# A minibinder against a 2OG-Fe(II) oxygenase

The target was a 2OG-Fe(II) oxygenase from Myxococcota, possibly one domain of a larger protein. Its site consisted of loops and arginine-rich strands, approached by a 70-residue binder with two helices and four strands.

Target sequence: MSRGKGMRSREHESFRREATFHAAPHALTEAVLEADREATARREEVAPGVHVLHGVMSPKECKRLIAAAEAIGFTHAGLAIGDDTYRVNLAARNNLRVVFDAPELADGLWQRIRGVVGPQHEGAPLRGLNFRFRVYRYEVGMRFSPHVDVRTAVPLGETRESLVIFLNAEFEGGATRFFEEKDKSQRRGQGRGRKFDNKVRFALKPTVGGAVVFDHLLLHEGAEVTAGVKYAVRSDVIYGPR

Starting binder: MKIEFKLKELLKLGAKRVLLVRYKDKDTYDLFAIEKDGETVPLGDIPADQVDDFVKLLEEHGIKFEIIEI

The predicted pose of the binder on its target:
Amino acid sequence: MSRGKGMRSREHESFRREATFHAAPHALTEAVLEADREATARREEVAPGVHVLHGVMSPKECKRLIAAAEAIGFTHAGLAIGDDTYRVNLAARNNLRVVFDAPELADGLWQRIRGVVGPQHEGAPLRGLNFRFRVYRYEVGMRFSPHVDVRTAVPLGETRESLVIFLNAEFEGGATRFFEEKDKSQRRGQGRGRKFDNKVRFALKPTVGGAVVFDHLLLHEGAEVTAGVKYAVRSDVIYGPR
Amino acid sequence: MKIEFKLKELLKLGAKRVLLVRYKDKDTYDLFAIEKDGETVPLGDIPADQVDDFVKLLEEHGIKFEIIEI
Repeated sequence: MSRGKGMRSREHESFRREATFHAAPHALTEAVLEADREATARREEVAPGVHVLHGVMSPKECKRLIAAAEAIGFTHAGLAIGDDTYRVNLAARNNLRVVFDAPELADGLWQRIRGVVGPQHEGAPLRGLNFRFRVYRYEVGMRFSPHVDVRTAVPLGETRESLVIFLNAEFEGGATRFFEEKDKSQRRGQGRGRKFDNKVRFALKPTVGGAVVFDHLLLHEGAEVTAGVKYAVRSDVIYGPR
Repeated sequence: MKIEFKLKELLKLGAKRVLLVRYKDKDTYDLFAIEKDGETVPLGDIPADQVDDFVKLLEEHGIKFEIIEI
């Protein structure tokens, strides 16, 4: 696990894992973002707690990010532990991803979206966009079964909302689907789990270069892709303590 | 699979949190480990009739968890 940690002591290097993490090339942002594109994203609520941001990336920028991610190379989520008995199990999640840190990309995208996210979450002020990106690749038969995302401590604060930018549309299936949490039907002390409706409440059809933003706690999935290849990129909206 | 083996996998990953997700009427929970940087790692499943014992092991080892029923 610690192989490739190197001699650097910067905080983002402490998140490094041997098989699943890549430092972004220095010029990644220049290769991806159009230098003269002036863009301000628009926000639209499409379901309770689910917001679409329009115009976050151009189709050209999306293609460039796909190419950069393909050049890095996709793998399954998880760690290579030195014994085969500890390998991940792909039954519930088998989509591929590339993980990289790109602070300049995060800053560039932040300029486009900061006016339409936040401004606070449970009293915590908006801080920025996570510079750790995950580019997802779904081939036919790939999915990410229902799950929630988890608040994570990062240098700027704590992640609290998921941000997913859809990079292409040349696929079938693969909808981002959301489930509705049931109101408690029992009073107190009943069941330790959160309960959700087993029917899909809302299925988002992607728009190239648009994003969805939602609270980490919303139950969601990447539905199975049935044709083509789906690409998306994930980051997080960060909120500070107080 | 033995819940002790799943615990060993979690400890090797350094996981501080897990998700246990079950569809209504299935006899298993999907098990996800949450790594320090927030990545969701699929680790198979836990038989539903063993989940209380598994949670006890998680608590004994300081691993936080969330249970989700669909």

Nothing here was measured: the structures were predicted, and each effect came from comparing the modelled interfaces. Every mutant was made from, and judged against, the incumbent, the best design up to that point.

## The binder's strands and the target's loops

Leu19→Gln came out ahead in the prediction. On the binder's first strand, leucine had simply rested against target Val148. Glutamine kept that contact and added a hydrogen bond to the valine's backbone, probably because its amide could satisfy a polar group that a hydrocarbon could not. This mutant became the incumbent.

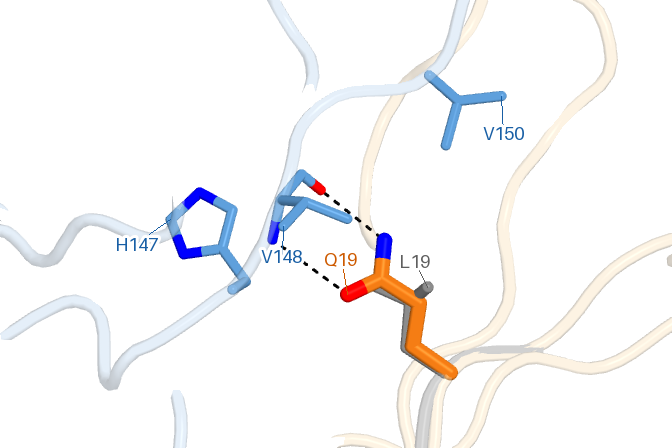
Leu19→Gln beside target His147, Val148 and Val150, with the old side chain gray, the new one orange and target residues blue. Only one of the repeated predictions is pictured each time, with dashes for its possible hydrogen bonds; the text counts only contacts that most of the models share.

Asp30→Tyr finished about level in the prediction and was not kept. Both side chains lay against target Ala92 from the second strand, so the larger ring found no new partner.

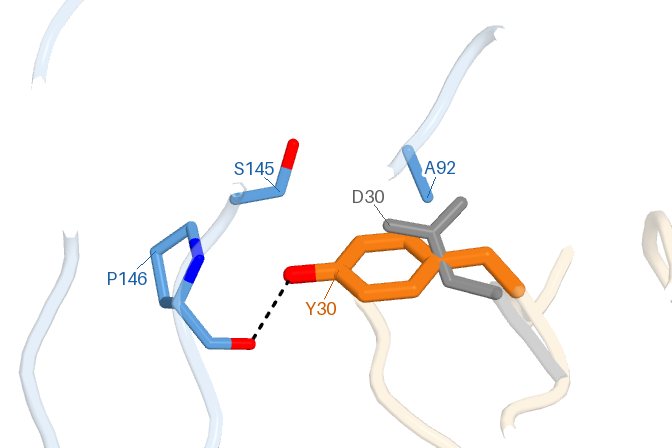
Asp30→Tyr with target Ala92, Ser145 and Pro146.

Phe65→Met/Ile70→Lys came out far behind in the prediction. Position 65 only grazed the target in either form. The terminal Ile70 had nestled among target Pro146, Phe179, Asn198 and Leu219; lysine stayed there and hydrogen-bonded to the Asn198 backbone. A charge in such nonpolar surroundings may have been costly, though neither replacement was tested alone.

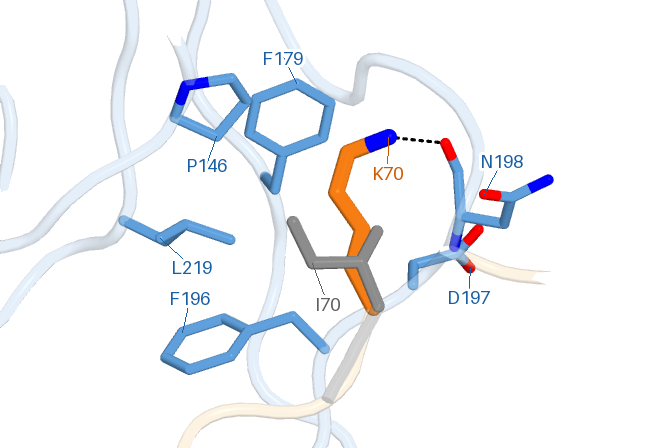
Ile70→Lys among target Pro146, Phe179, Asn198 and Leu219.

The prediction also put Glu9→Asn/Leu13→Met/Gln19→Arg far behind. Position 9, on the first helix, had no stable partner before or after, while methionine lost Leu13's contact with target Leu79. Arg19 hydrogen-bonded to the backbones of target Val148 and Asp149, but the binder shifted and lost contacts with target Val150 and Ala92. An extra hydrogen bond did not guarantee a better interface.

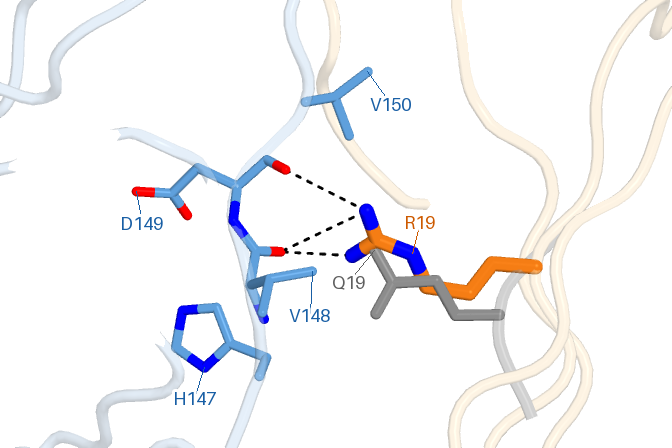
Gln19→Arg beside target Val148 and Asp149.

Asp30→Trp/Pro42→Asn fell behind in the prediction. On the third strand, Pro42 had fitted against target Ala77, Asn89 and Arg93; Asn42 instead made a backbone hydrogen bond to Asn94. Tryptophan left target Ala92 for Ser145 and Pro146. The binder moved and lost two polar links to target Arg93, perhaps through the added bulk, the missing proline ring or both.

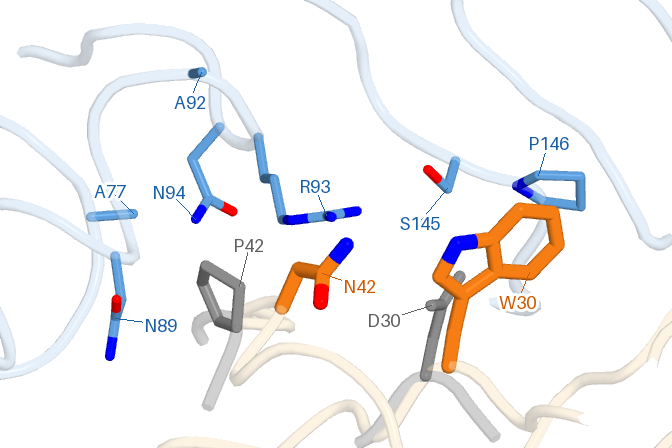
Pro42→Asn and Asp30→Trp with target Asn89, Ala92, Arg93, Asn94 and Pro146.

## The surface around target His147

Leu13→Asn/Thr40→Leu/Glu66→Ser came out ahead in the prediction, and all three replacements were carried forward. Leu40, on the third strand, retained threonine's backbone hydrogen bond to target Arg93 and its contact with Phe144, while also reaching His147. Position 13 moved from target Leu79 to Tyr86 as the binder shifted, and Ser66 gave up a salt bridge to target Arg194. Leucine's fuller coverage of the two rings plausibly helped, but its share could not be separated.

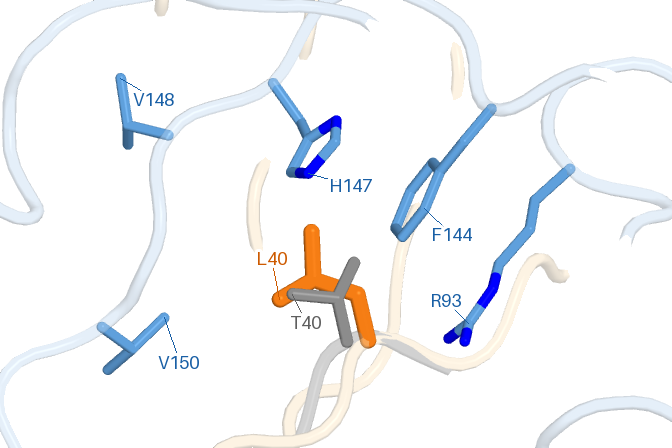
Thr40→Leu near target Arg93, Phe144 and His147.

The reversion Gln19→Leu trailed the new incumbent in the prediction. Leucine touched target His147 and Val148 but could not hydrogen-bond to the Val148 backbone. Glutamine had now been preferred in two backgrounds, supporting the inference that this bond was worth more than the nonpolar contact.

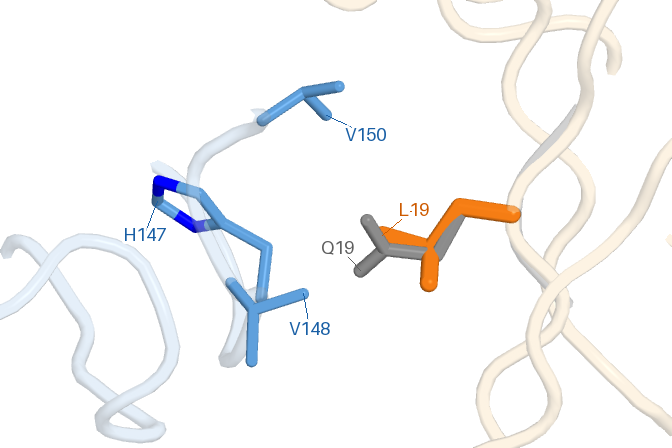
Gln19→Leu beside target His147, Val148 and Val150.

## The target's arginine cluster

Glu9→Pro/Glu35→Gln/Glu39→Ala came out behind in the prediction. Glu39, on the binder's third strand, had formed salt bridges with target Arg93, Arg97 and Arg134, and alanine preserved none. Pro9 lost a hydrogen bond to the backbone of target Arg87, while position 35 remained marginal. Removing the acid from the arginines was a likely cost, although proline could also have strained the helix.

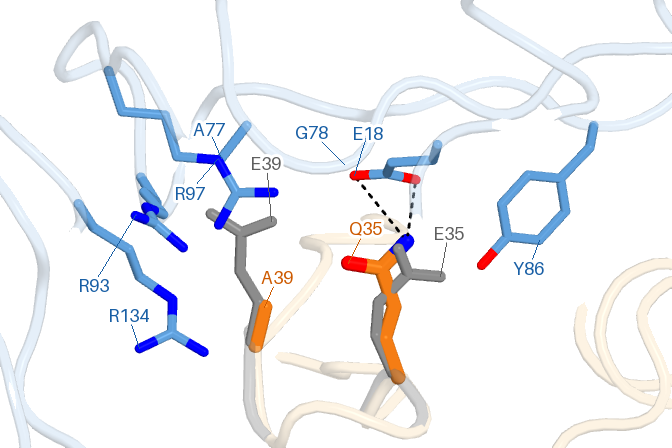
Glu39→Ala and Glu35→Gln with target Tyr86, Arg93, Arg97 and Arg134.

For Phe5→Tyr/Glu35→Phe/Glu39→Tyr, the prediction was far behind the incumbent. Tyr39 leaned on target Arg97 but, being neutral, replaced none of the salt bridges. Tyr5 lost phenylalanine's contact with target Arg87, Phe35 found no lasting partner, and the binder shifted. Aromatic bulk appeared a poor substitute for charge, with the other replacements again clouding the comparison.

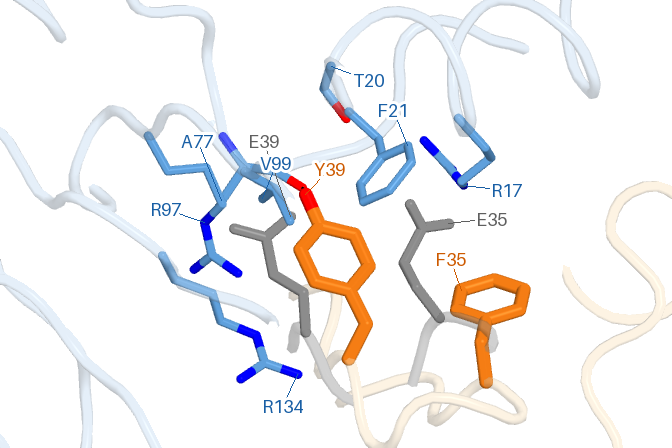
Glu39→Tyr and Glu35→Phe near target Ala77, Arg97 and Arg134.

Glu39→Lys, on its own, landed far behind in the prediction. Lysine found a salt bridge with target Asp236, but lost all three of glutamate's and brought a positive charge close to Arg134 and Arg234. The binder also moved. This single replacement gave the clearest evidence that the cluster favored an acid.

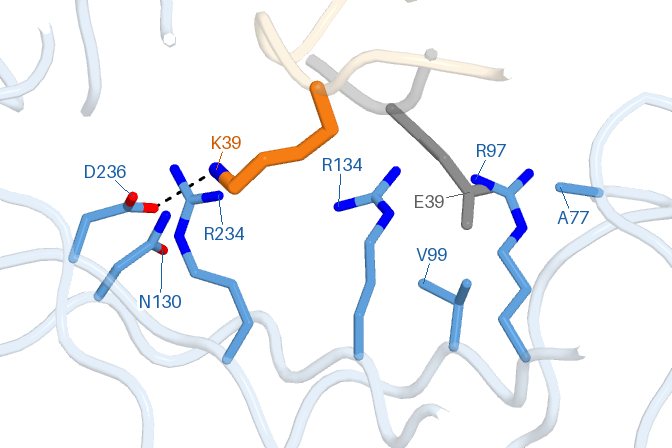
Glu39→Lys among target Arg97, Arg134, Arg234 and Asp236.

## The first helix and the last strand

Asn13→Thr/Ala33→Lys was roughly even with the incumbent in the prediction and was set aside. Threonine touched target Tyr86 as asparagine had, whereas Lys33 only brushed the ring that alanine had rested on. Elsewhere, contacts with target Arg87 vanished while binder Tyr23 engaged target Ser145 and Pro146, changes that may have offset one another.

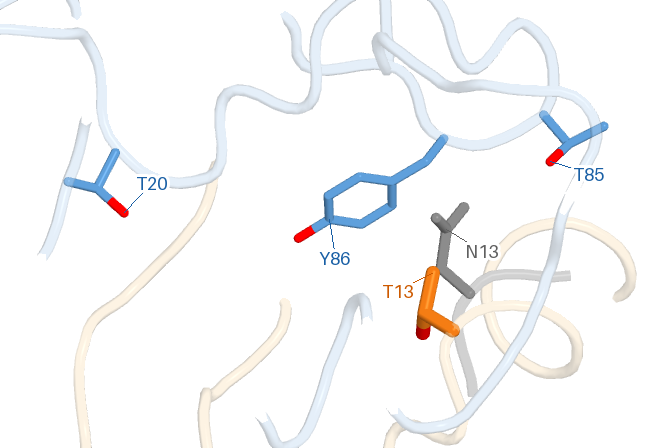
Asn13→Thr beside target Thr85 and Tyr86.

Glu9→Ile/Ile68→Leu moved ahead in the prediction and became the incumbent. Position 9 left target Arg87 for Leu79 and Ile81, nonpolar partners well suited to isoleucine. On the fourth strand, Leu68 kept target Val148 and Phe196 but exchanged Leu219 for His147 and Arg194. In the shifted complex, binder Asn13 settled against target Leu79 and Ala80 and hydrogen-bonded to the Ala80 backbone. Either replacement, or both, could have driven the gain.

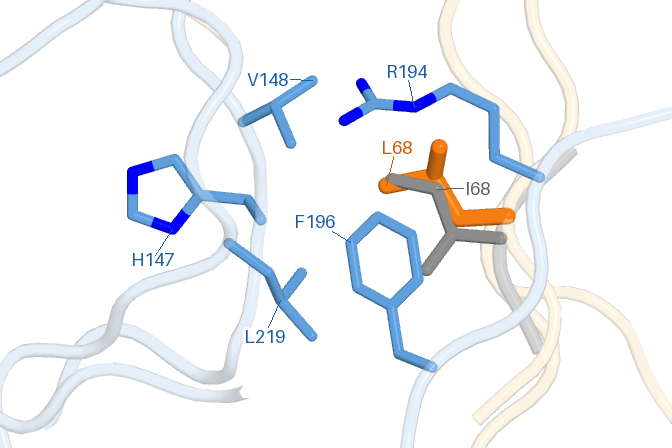
Ile68→Leu among target His147, Val148, Arg194, Phe196 and Leu219.

Ile9→Thr/Leu40→Ala/Ile67→Val, which shortened three side chains, came out far behind in the prediction. Thr9 lay on target Tyr86 instead of Leu79 and Ile81, Ala40 no longer reached His147, and Val67 lost Arg192 and Gly193. The binder shifted, breaking Asn13's hold on target Ala80. Backbone hydrogen bonds survived at positions 40 and 67, suggesting that they could not compensate for lost side-chain packing.

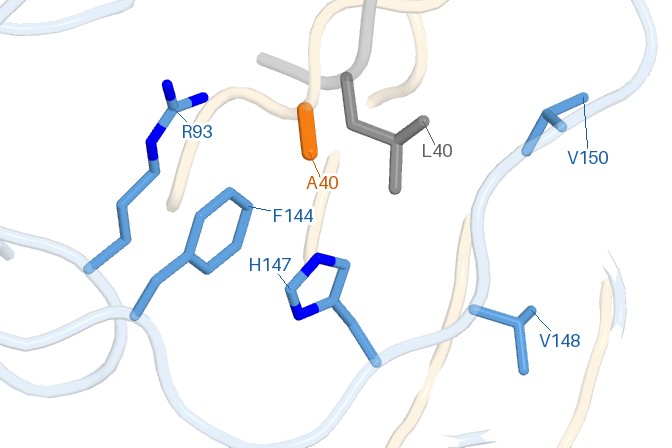
Leu40→Ala near target Arg93, Phe144 and His147.

The prediction placed Ile9→Glu/Asn13→Leu/Leu43→Val behind. Glu9 had no consistent partner, and Val43, on the third strand, largely withdrew from target Leu79. Leu13 covered target Leu79 and Ile81 but forfeited the hydrogen bond to Ala80. The binder moved, and its Arg17 lost target Val150 and Thr152. A nonpolar residue at 13 apparently did not offset these combined losses.

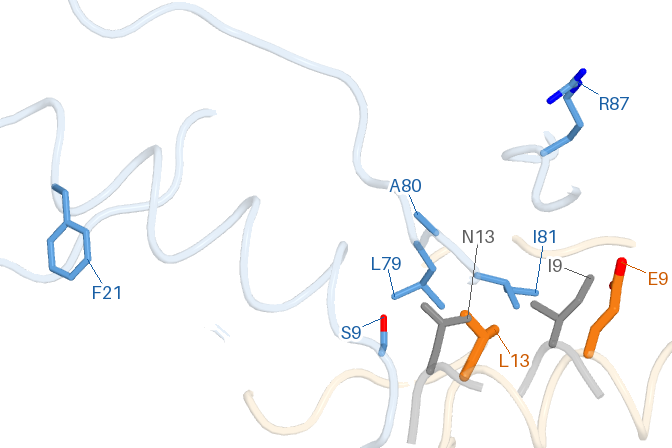
Asn13→Leu and Ile9→Glu with target Leu79, Ala80 and Ile81.

## The target loop from Phe144 to Thr152

Arg17→Asp/Leu40→Trp/Glu69→Tyr ended far behind in the prediction. On the first strand, Asp17 lost arginine's hydrogen bonds to target Thr152 and the Arg151 backbone. Trp40 added contacts with target Phe144, Val148 and Val150, but binder Tyr23 came away from Ser145 and Pro146. Tyr69 preserved the backbone pairing with target Arg194 and Phe196. The lost hydrogen bonds may have outweighed tryptophan's added surface.

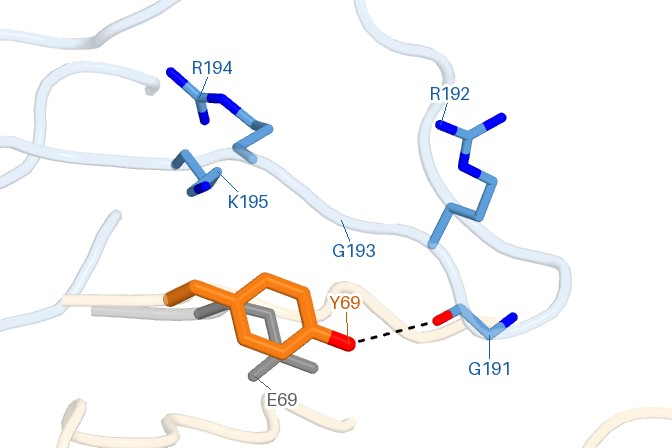
Glu69→Tyr beside target Gly193, Arg194 and Lys195.

Leu40→Glu came out behind in the prediction. Glutamate kept the backbone hydrogen bond to target Arg93 and touched Phe144 and His147, but placed its charge near Asp149. Binder Arg17 also lost its hydrogen bonds to this loop. Repulsion was a plausible cause: the acid that suited position 39 met different surroundings just one residue along.

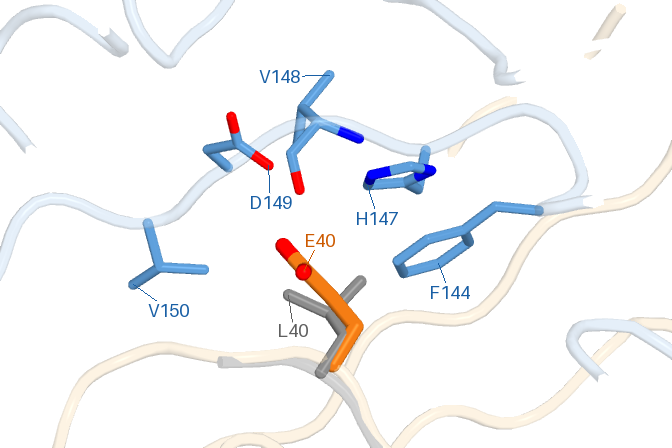
Leu40→Glu near target Phe144, His147 and Asp149.

## What the target wants from a binder

The best design overall carried Glu9→Ile/Leu13→Asn/Leu19→Gln/Thr40→Leu/Glu66→Ser/Ile68→Leu. It came out far ahead of the start in the prediction, with a confidently modelled interface.

Final binder: MKIEFKLKILLKNGAKRVQLVRYKDKDTYDLFAIEKDGELVPLGDIPADQVDDFVKLLEEHGIKFSILEI

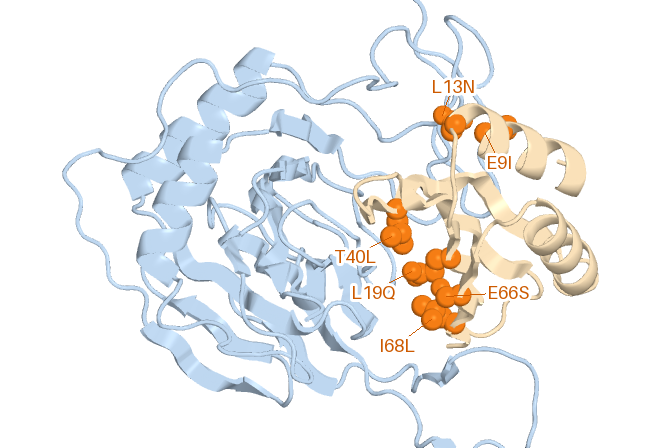
The whole final complex, with the target pale blue, the binder pale orange and side chains that differ from the start as orange spheres.

The predictions favored an acid at binder position 39, facing target Arg93, Arg97 and Arg134, a glutamine at 19 to hydrogen-bond with the Val148 backbone, and leucine over glutamate at 40, against His147. Single replacements supported each of these preferences.

Evidence from combined replacements favored nonpolar side chains at binder positions 9 and 43 for the target's Leu79 loop, with Asn13 bonding to the Ala80 backbone. It also favored keeping the binder's Arg17 and Pro42, and aliphatic residues at 67, 68 and 70, along the strand that paired with target Arg194 and Phe196. Binder Asp37 formed salt bridges with target Arg132 and Arg134 but was never varied.

The predictions argued most directly against a positive charge at binder position 39 and a negative one at 40. Less certainly, they discouraged lysine at 70, shrinking several packed side chains together, and adding bulk or hydrogen bonds at the expense of existing contacts.